Interviewer: What surface does the binder cover on this target, a polyprotein from Mycena metata, or possibly one domain of it?

The target sequence is: MKRQVHLRKSSRKKTRPSRRKEDIYPLTAYITINGHRAFTLFDTGCTTDSCSPDFARVANLKVHEITEPVVLQLGTAGSRSKINFGTETRIAYDSLESSEYLDVVNLDRYDAVFGTKYMRKHGISCDLWRNVIRIKGKAAPTLTVLEETVEVERRNAARRAE

The starting design, a 94-residue minibinder, is: DDLLIIDEKGNLIFIDPNGEPILVSPSESSEEFEKQIIKAIVYFLLYFEKLSDEEARRYYREFIRFMKRNGVSDELIRAFRRLFRIYREEREQQ

The two are predicted to dock like this:
Amino acid sequence: MKRQVHLRKSSRKKTRPSRRKEDIYPLTAYITINGHRAFTLFDTGCTTDSCSPDFARVANLKVHEITEPVVLQLGTAGSRSKINFGTETRIAYDSLESSEYLDVVNLDRYDAVFGTKYMRKHGISCDLWRNVIRIKGKAAPTLTVLEETVEVERRNAARRAE
Amino acid sequence: DDLLIIDEKGNLIFIDPNGEPILVSPSESSEEFEKQIIKAIVYFLLYFEKLSDEEARRYYREFIRFMKRNGVSDELIRAFRRLFRIYREEREQQ
């Protein structure tokens, strides 16, 4: 049985405080995956590295079905994804080149998500104060808020065209 | 077909995916004008794959000139230059 929660509400509605884009945008970068540019989120709340099925197709990744599907939560709270597919591919980012395993899972906004596995493996830190991704302390290419805004809106426009 | 035109009054006209013209006028408020510039950049990059290298460079130069003439922020201009370079370099590698 679901427990009912009662909220204490005031008698008057209030306007949600405005939020500046530079305060709410996560850290993103373009990463090269199998020679193709991927719009990529760096997410410290994600325990796996992943790419979208659409990107896997565009980048010609060799995708395989895994024998024991897992359920993974991508982020703090929200959607859960059943992981049925994976791929192993070459990834290049700034000074880094490596073979990485990616789960293939639906992603709404990004081509790829790098989680704690990739970041710990390569000494990556997320500097939200300076809006920069660092590899072993050195600044790496990071999208600015404006560049990310343009990329997100471009992707939204592409979806609406069909 | 031209996807981006600077008219004689100094307005930028951009054709959206449905064939509808989008007018970007410097006479708009500063905030609205920059929103329209971002939208135009979005559509330029969306159509980039359909442009020849010569067309893309021509429209890029016209767009940069328009933004500088009309006082668009240096931050936004730098963002567009960086994104354009990234898109061109990806095409050249393929």
């Amino acid at each position: 049985m679901k427990r009912q929660v009662h909220l204490r509400k005031s008698s008057r509605k209030k306007t949600r405080p405005s939020r500046r884009k530079e305060d709410i945008y996560p850290l993103t970068a373009y990463i090269t995956i199998n020679g193709h540019r991927a719009f990529t989120l760096f997410d410290t709340g994600c325990t796996t590295d992943s790419c979208s099925p659409d990107f896997a197709r565009v980048a010609n990744l060799k995708v395989h079905e895994i024998t024991e599907p897992v359920v993974l939560q991508l982020g703090t709270a929200g959607s859960r994804s059943k992981i049925n597919f994976g791929t192993e591919t070459r990834i290049a980012y700034d000074s880094l080149e490596s073979s990485e395993y990616l789960d293939v899972v639906n992603l709404d906004r990004y081509d790829a998500v790098f989680g704690t596995k990739y970041m710990r493996k390569h000494g990556i830190s997320c500097d939200l104060w300076r809006n920069v991704i660092r590899i072993k302390g050195k600044a790496a290419p990071t999208l600015t808020v404006l560049e990310e805004t343009v990329e997100v809106e471009r992707r939204n426009a592409a979806r609406r065209a069909e | 077909d031209d996807l981006l035109i600077i008219d004689e009054k100094g307005n930028l006209i951009f054709i959206d995916p449905n064939g509808e013209p989008i007018l970007v006028s410097p006479s708009e408020s500063s905030e609205e004008f920059e929103k329209q510039i971002i939208k135009a950049i979005v559509y330029f990059l969306l159509y980039f794959e359909k442009l020849s290298d010569e067309e893309a460079r021509r429209y890029y130069r016209e767009f940069i000139r328009f933004m500088k003439r009309n006082g668009v922020s240096d931050e936004l201009i730098r963002a567009f230059r960086r994104l354009f370079r990234i898109y061109r370099e990806e095409r050249e590698q393929q």

Designer: Its first and third helices cover a target helix, from Leu146 to Ala158, and neighboring strands carrying Tyr30 and Arg37. Every structure and outcome here is computed, and none is confirmed by experiment.

Interviewer: Would Ala79Gln hurt the binder's grip?

Designer: Yes, predicted binding is far weaker. The binder's Ala79, in helix 3, rests against the target's Glu147. With glutamine, no reliable complex emerges, perhaps because the longer side chain lacks room.

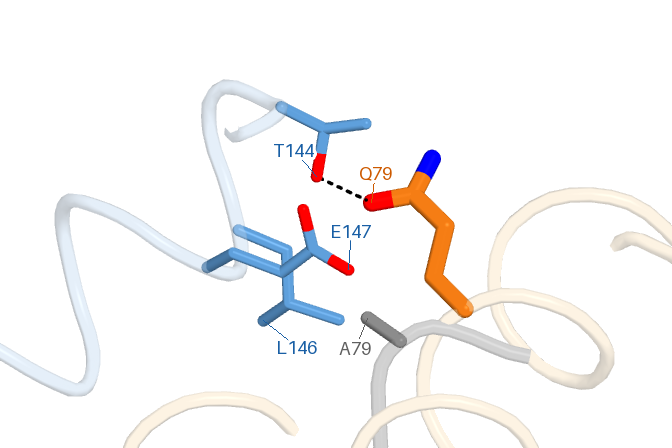
Ala79Gln near the target's Leu146 and Glu147, with the old side chain gray, the new one orange and target residues blue. The close-ups each come from a single predicted structure, whose polar contacts are dashed; the text counts only contacts that most of the models share.

Interviewer: Should Ile38Asn/Ala79Asn/Ile86Gln go into affinity maturation?

Designer: No, it seems to undermine predicted binding severely, leaving the placement uncertain. Originally, the binder's Ile38 grazes the target helix, Ala79 meets Glu147 and Ile86 leans on Tyr30. All three become polar, which may be costly, but none can be singled out.

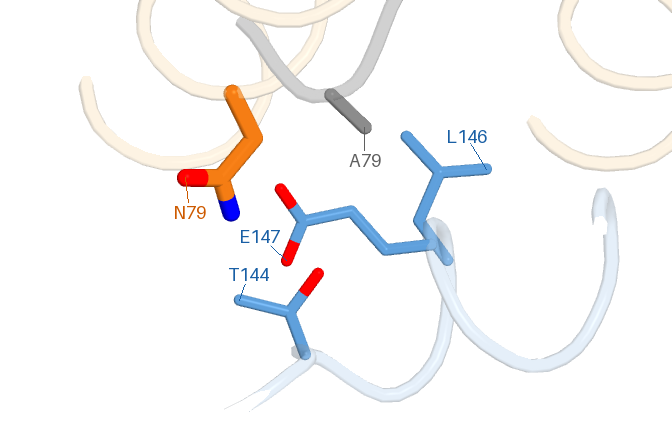
Ala79Asn near the target's Thr144, Leu146 and Glu147.

Interviewer: Would I regret ordering Arg82Lys/Glu90Met?

Designer: Not really; predicted binding is about unchanged, so the starting sequence remains the working design. Lysine keeps the salt bridge to the target's Glu147 and adds a hydrogen bond to Thr142's backbone. Methionine still touches the target's Arg37 but loses glutamate's salt bridge and hydrogen bond there. Gains and losses may cancel.

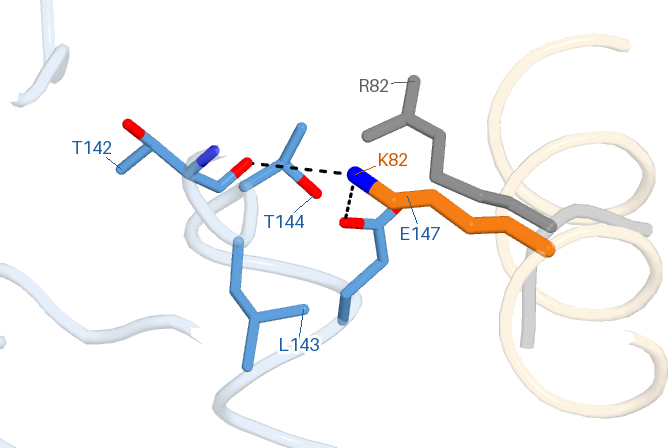
Arg82Lys near the target's Thr142 and Glu147.

Interviewer: Is Glu90Lys a stronger binder than the working design?

Designer: No, it is predicted to be weaker. A salt bridge and backbone hydrogen bond to the target's Arg37 give way to two neighboring positive charges, which probably repel.

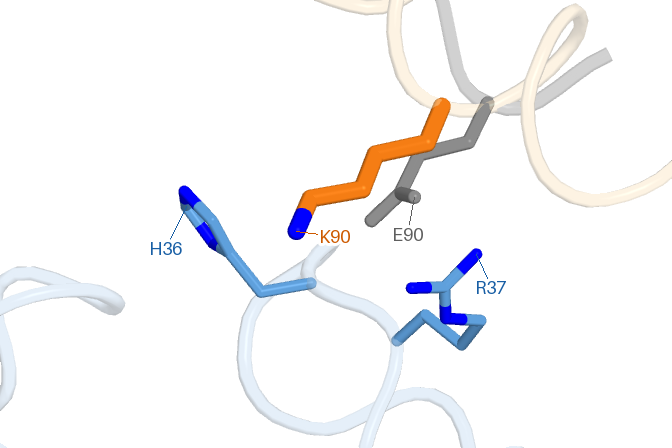
Glu90Lys near the target's His36 and Arg37.

Interviewer: Is binding preserved with Val42Gly?

Designer: Preserved and greatly improved in the prediction, making this the working design. Valine in helix 1 presses against the target's Val150, Glu153 and Arg154, while glycine hardly reaches them. However, the binder's Ile38 now settles against Thr149 and Val150, and its Tyr43 hydrogen-bonds to Arg160. Removing bulk may let the helices fit together better.

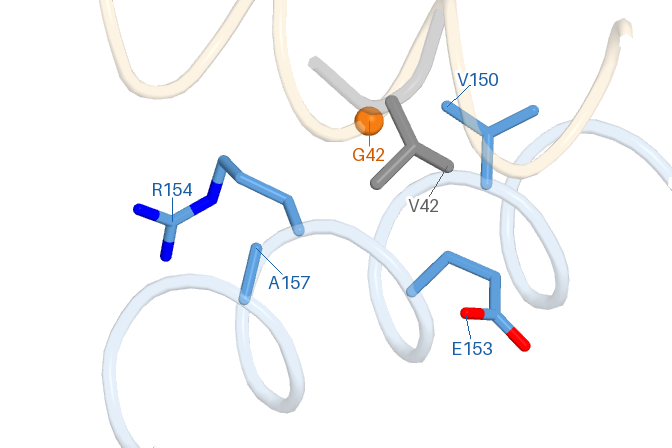
Val42Gly facing the target's Val150, Glu153 and Arg154.

Interviewer: Which way does Asn18Leu/Ile41Leu/Leu46Ile shift affinity?

Designer: Downward, by the prediction. Loop position 18 stays peripheral, position 41 still meets the target's Val150, and position 46 adds Arg154 to its contacts with Ala157 and Ala158. These contacts don't explain the drop.

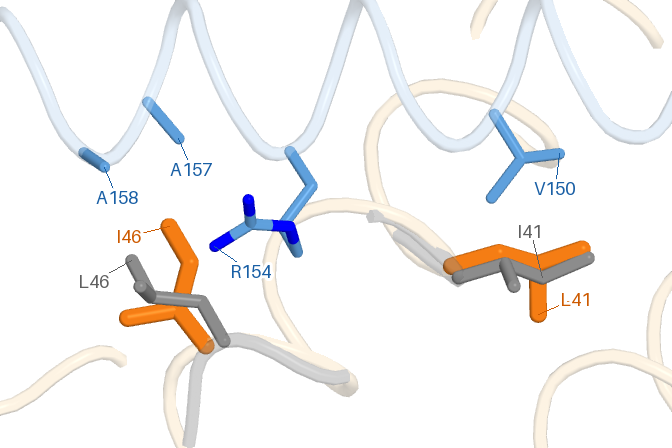
Leu46Ile and Ile41Leu near the target's Val150, Arg154, Ala157 and Ala158.

Interviewer: Would Leu46Arg hurt the grip?

Designer: Yes, modelled binding weakens sharply. Arginine still lies against the target's Ala157 and Ala158, but their methyl groups offer nothing to a charge, so leucine plausibly suits them better.

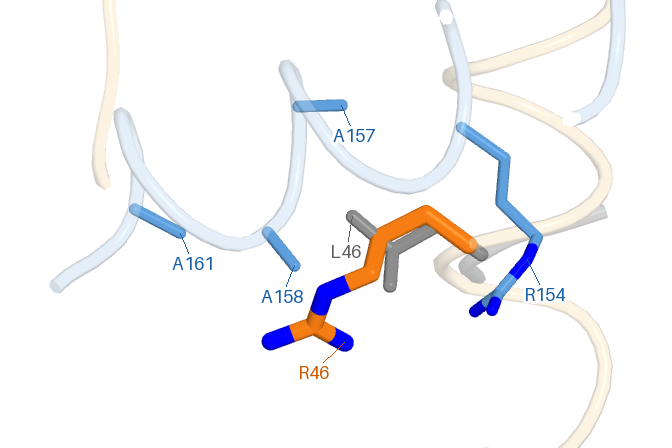
Leu46Arg near the target's Arg154, Ala157 and Ala158.

Interviewer: Should Ile38Arg go into the maturation round?

Designer: No, it is expected to reduce binding. Isoleucine's packing against the target's Thr149 and Val150 disappears, and arginine ends up near the positive Lys21. Both effects could contribute.

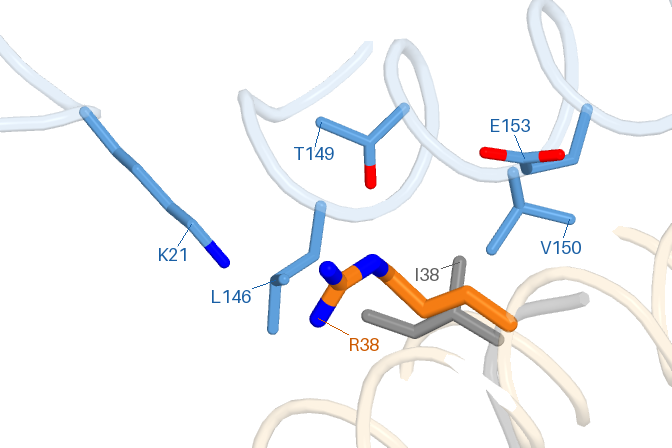
Ile38Arg near the target's Lys21, Thr149 and Val150.

Interviewer: Is Ile86Leu/Tyr87Asp an order I'd regret?

Designer: No, predicted binding improves, and this becomes the working design. Leucine keeps the contact with the target's Tyr30 and adds a hydrogen bond to Arg37 through the backbone. Aspartate trades tyrosine's packing and hydrogen bonds for salt bridges with Arg37 and Arg154, although the binder's Glu90 loses its own bridge. An acid suits those two arginines, but the credit belongs to the pair.

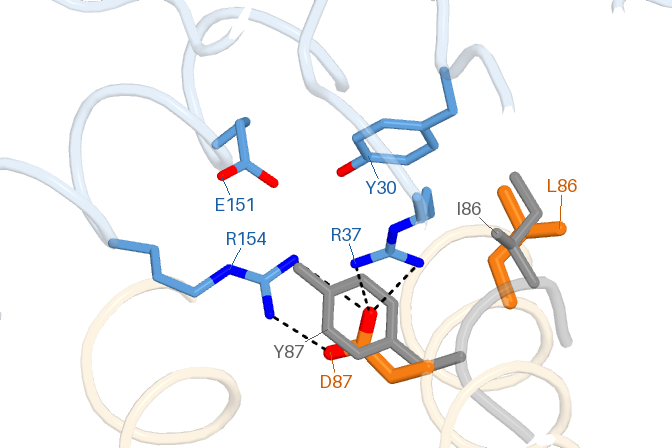
Tyr87Asp and Ile86Leu near the target's Tyr30, Arg37 and Arg154.

Interviewer: Does Leu83Met/Asp87Pro bind more strongly?

Designer: No, more weakly in the prediction. Methionine keeps leucine's contacts with the target's Tyr30, Glu147 and Val150, but proline loses both of aspartate's salt bridges and may distort helix 3. That makes proline the likelier cause, though it isn't tested alone.

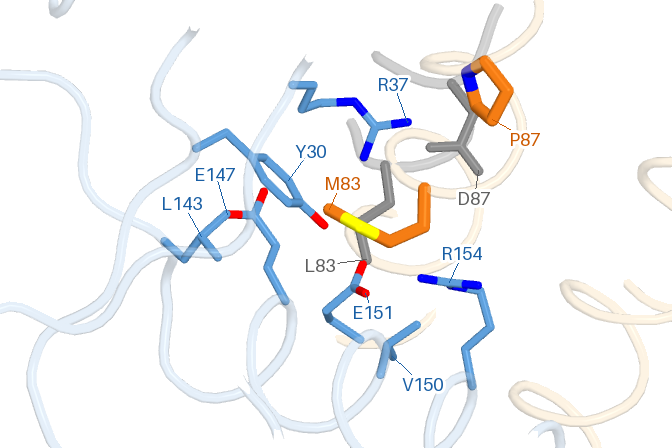
Leu83Met and Asp87Pro near the target's Tyr30, Arg37, Val150 and Arg154.

Interviewer: Does Lys68Glu preserve binding?

Designer: Yes, predicted binding is essentially preserved, and the working design stands. Neither residue at this helix 2 position makes lasting contact with the target, which probably explains why reversing the charge matters little.

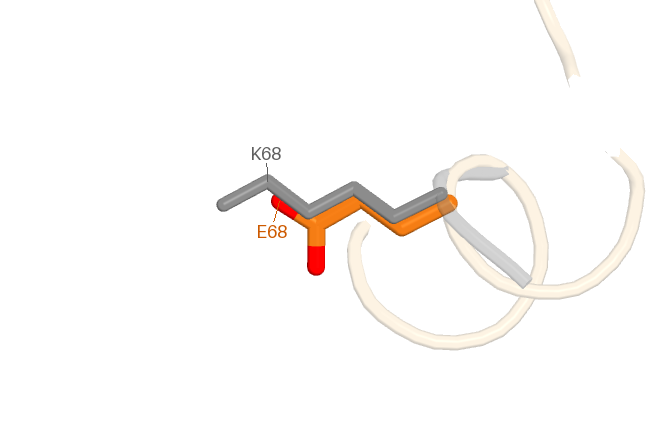
Lys68Glu, with no target residue close enough to be drawn.

Interviewer: Where does Leu46Glu/Ala79Val/Leu83Arg take affinity?

Designer: Computed affinity falls. Glu46 gains a salt bridge with the target's Arg154, and Val79 reaches Val150. Arg83 bonds with Tyr30 and Glu151, but gives up leucine's packing and approaches the positive Arg37 and Arg154. The binder's Leu86 also leaves Tyr30. The new bonds may not repay the lost packing and repulsion.

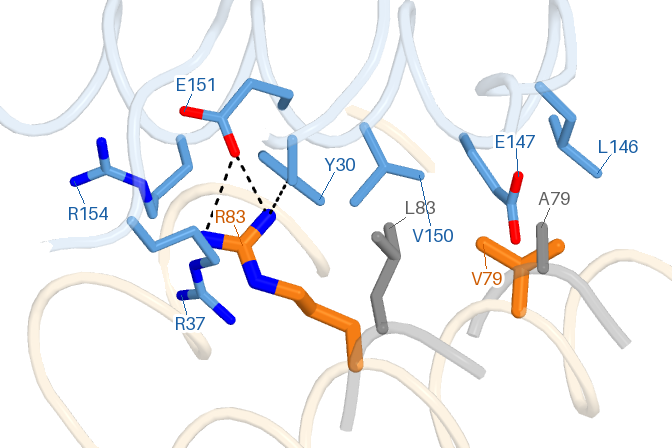
Leu83Arg and Ala79Val near the target's Tyr30, Val150, Glu151 and Arg154.

Interviewer: Would Pro17Leu/Tyr43Asn/Gln93Arg hurt the grip?

Designer: No, it is predicted to improve it, giving a new working design. None of the replaced residues has a steady target contact at this stage. Now Leu17 reaches from a loop to the target's Ala161, Asn43 skims the target helix, and Arg93 hydrogen-bonds to Gly35's backbone. The binder's Lys39 also meets Glu153, while Leu86 loses its hydrogen bond. Extending both edges of the interface may be what helps.

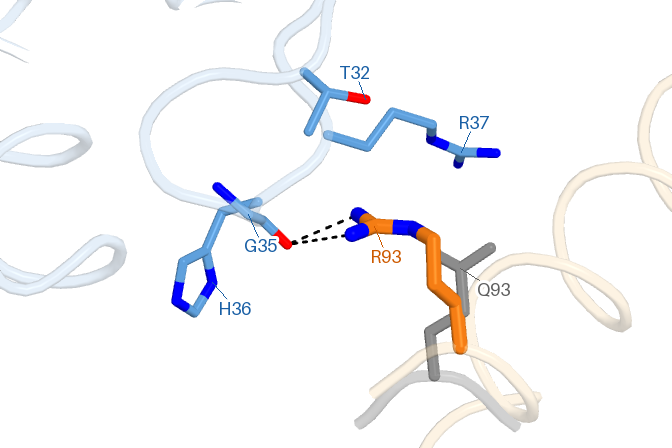
Gln93Arg near the target's Gly35, His36 and Arg37.

Interviewer: Does Ala79Asp/Arg82Phe/Leu83Glu belong in affinity maturation?

Designer: No, predicted binding is far worse, with no dependable arrangement of the two chains. All three original residues touch the target's Glu147. The mutant removes its salt-bridge partner and puts two acids at nonpolar positions beside it, so repulsion is a plausible contributor.

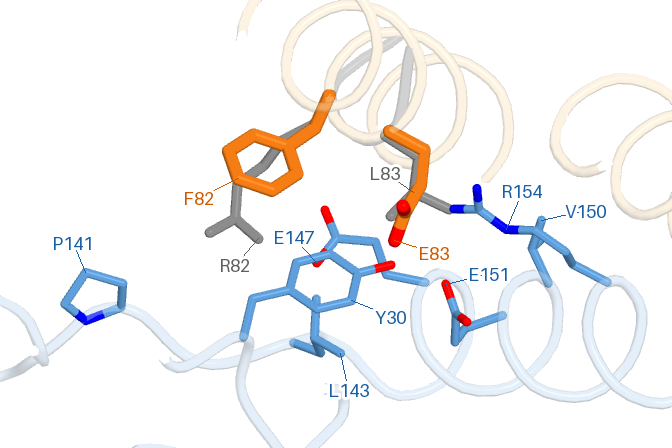
Arg82Phe and Leu83Glu, overlaid on the earlier design's pose, near the target's Tyr30, Glu147 and Val150.

Interviewer: Would I regret ordering Glu75Val?

Designer: Probably; predicted binding gets much worse, and the docking becomes uncertain. The binder's Glu75 lies against the target's Leu146, a contact that doesn't explain why nonpolar valine fares so poorly. Its shorter, branched side chain may fit badly or favor the helix less.

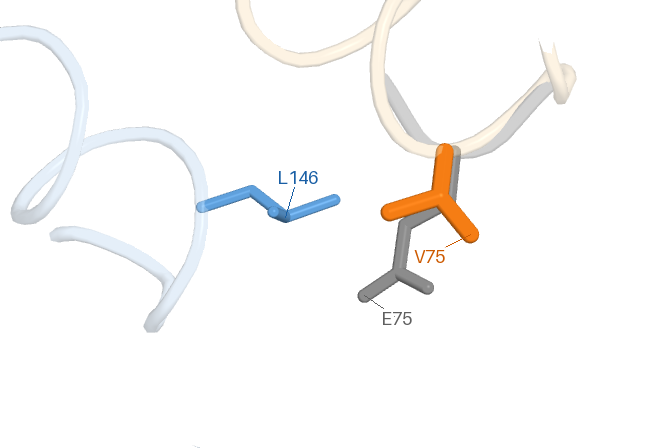
Glu75Val, overlaid on the earlier design's pose, near the target's Leu146.

Interviewer: Is Leu86Met stronger than the working design?

Designer: No, the two are about equivalent in the prediction, so leucine stays. Both side chains rest on the target's Tyr30, whose ring seems to accept either hydrophobic shape.

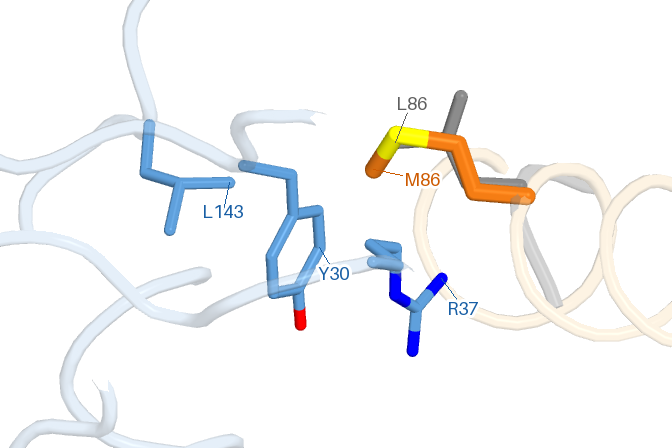
Leu86Met near the target's Tyr30, Arg37 and Leu143.

Interviewer: Is binding preserved with Glu32Asn/Lys39Leu?

Designer: Yes, it is expected to hold, without a gain to carry forward. Position 32 stays clear of the target, and leucine at 39 lies against the target's Glu153 as lysine does, suggesting that this contact needs no charge.

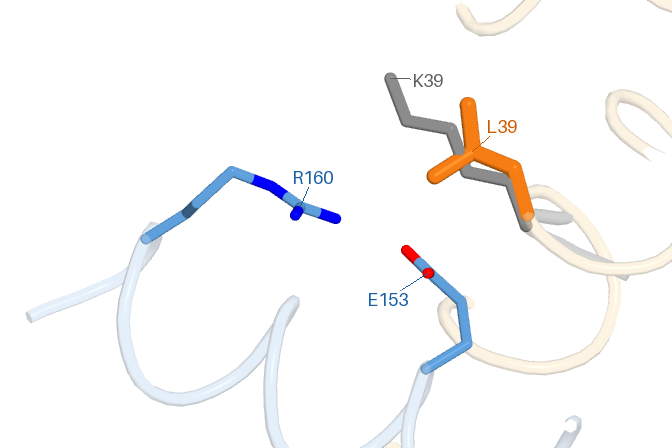
Lys39Leu near the target's Glu153 and Arg160.

Interviewer: Which design comes out best overall?

Designer: The one carrying Pro17Leu/Val42Gly/Tyr43Asn/Ile86Leu/Tyr87Asp/Gln93Arg. Its interface is confidently modelled, and its predicted binding is far better than at the start.

Its sequence is: DDLLIIDEKGNLIFIDLNGEPILVSPSESSEEFEKQIIKAIGNFLLYFEKLSDEEARRYYREFIRFMKRNGVSDELIRAFRRLFRLDREERERQ

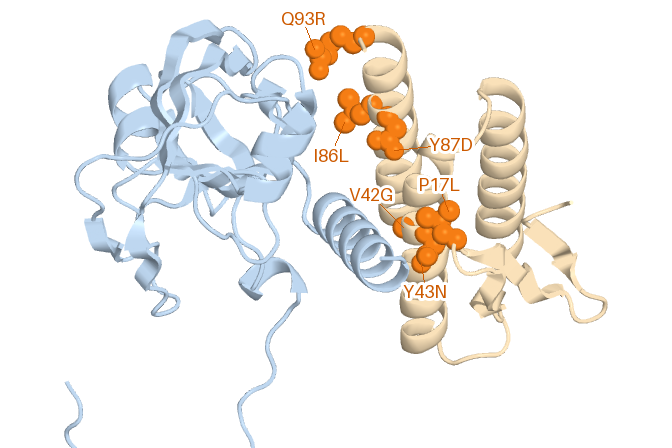
The final complex, with the target pale blue, the binder pale orange and side chains that differ from the start as orange spheres.

Interviewer: So what does this target want from a binder?

Designer: Along the target helix, the predictions favor hydrophobic side chains at binder positions 38, 41 and 46, with glycine at 42, the clearest single gain. In helix 3, they favor keeping Glu75 against the target's Leu146, a small Ala79 and a positive residue at 82 beside Glu147, and nonpolar residues at 83 and 86 over Tyr30. An aspartate at 87 pairs with the target's Arg37 and Arg154, while Leu17 and Arg93 extend the edges, though these gains come only in combinations.

The predictions disfavor arginine at 38 or 46, lysine at 90 and valine at 75. Every mutant that enlarges Ala79, charges position 83 or puts proline at 87 also fares worse, although only Ala79Gln isolates such a change.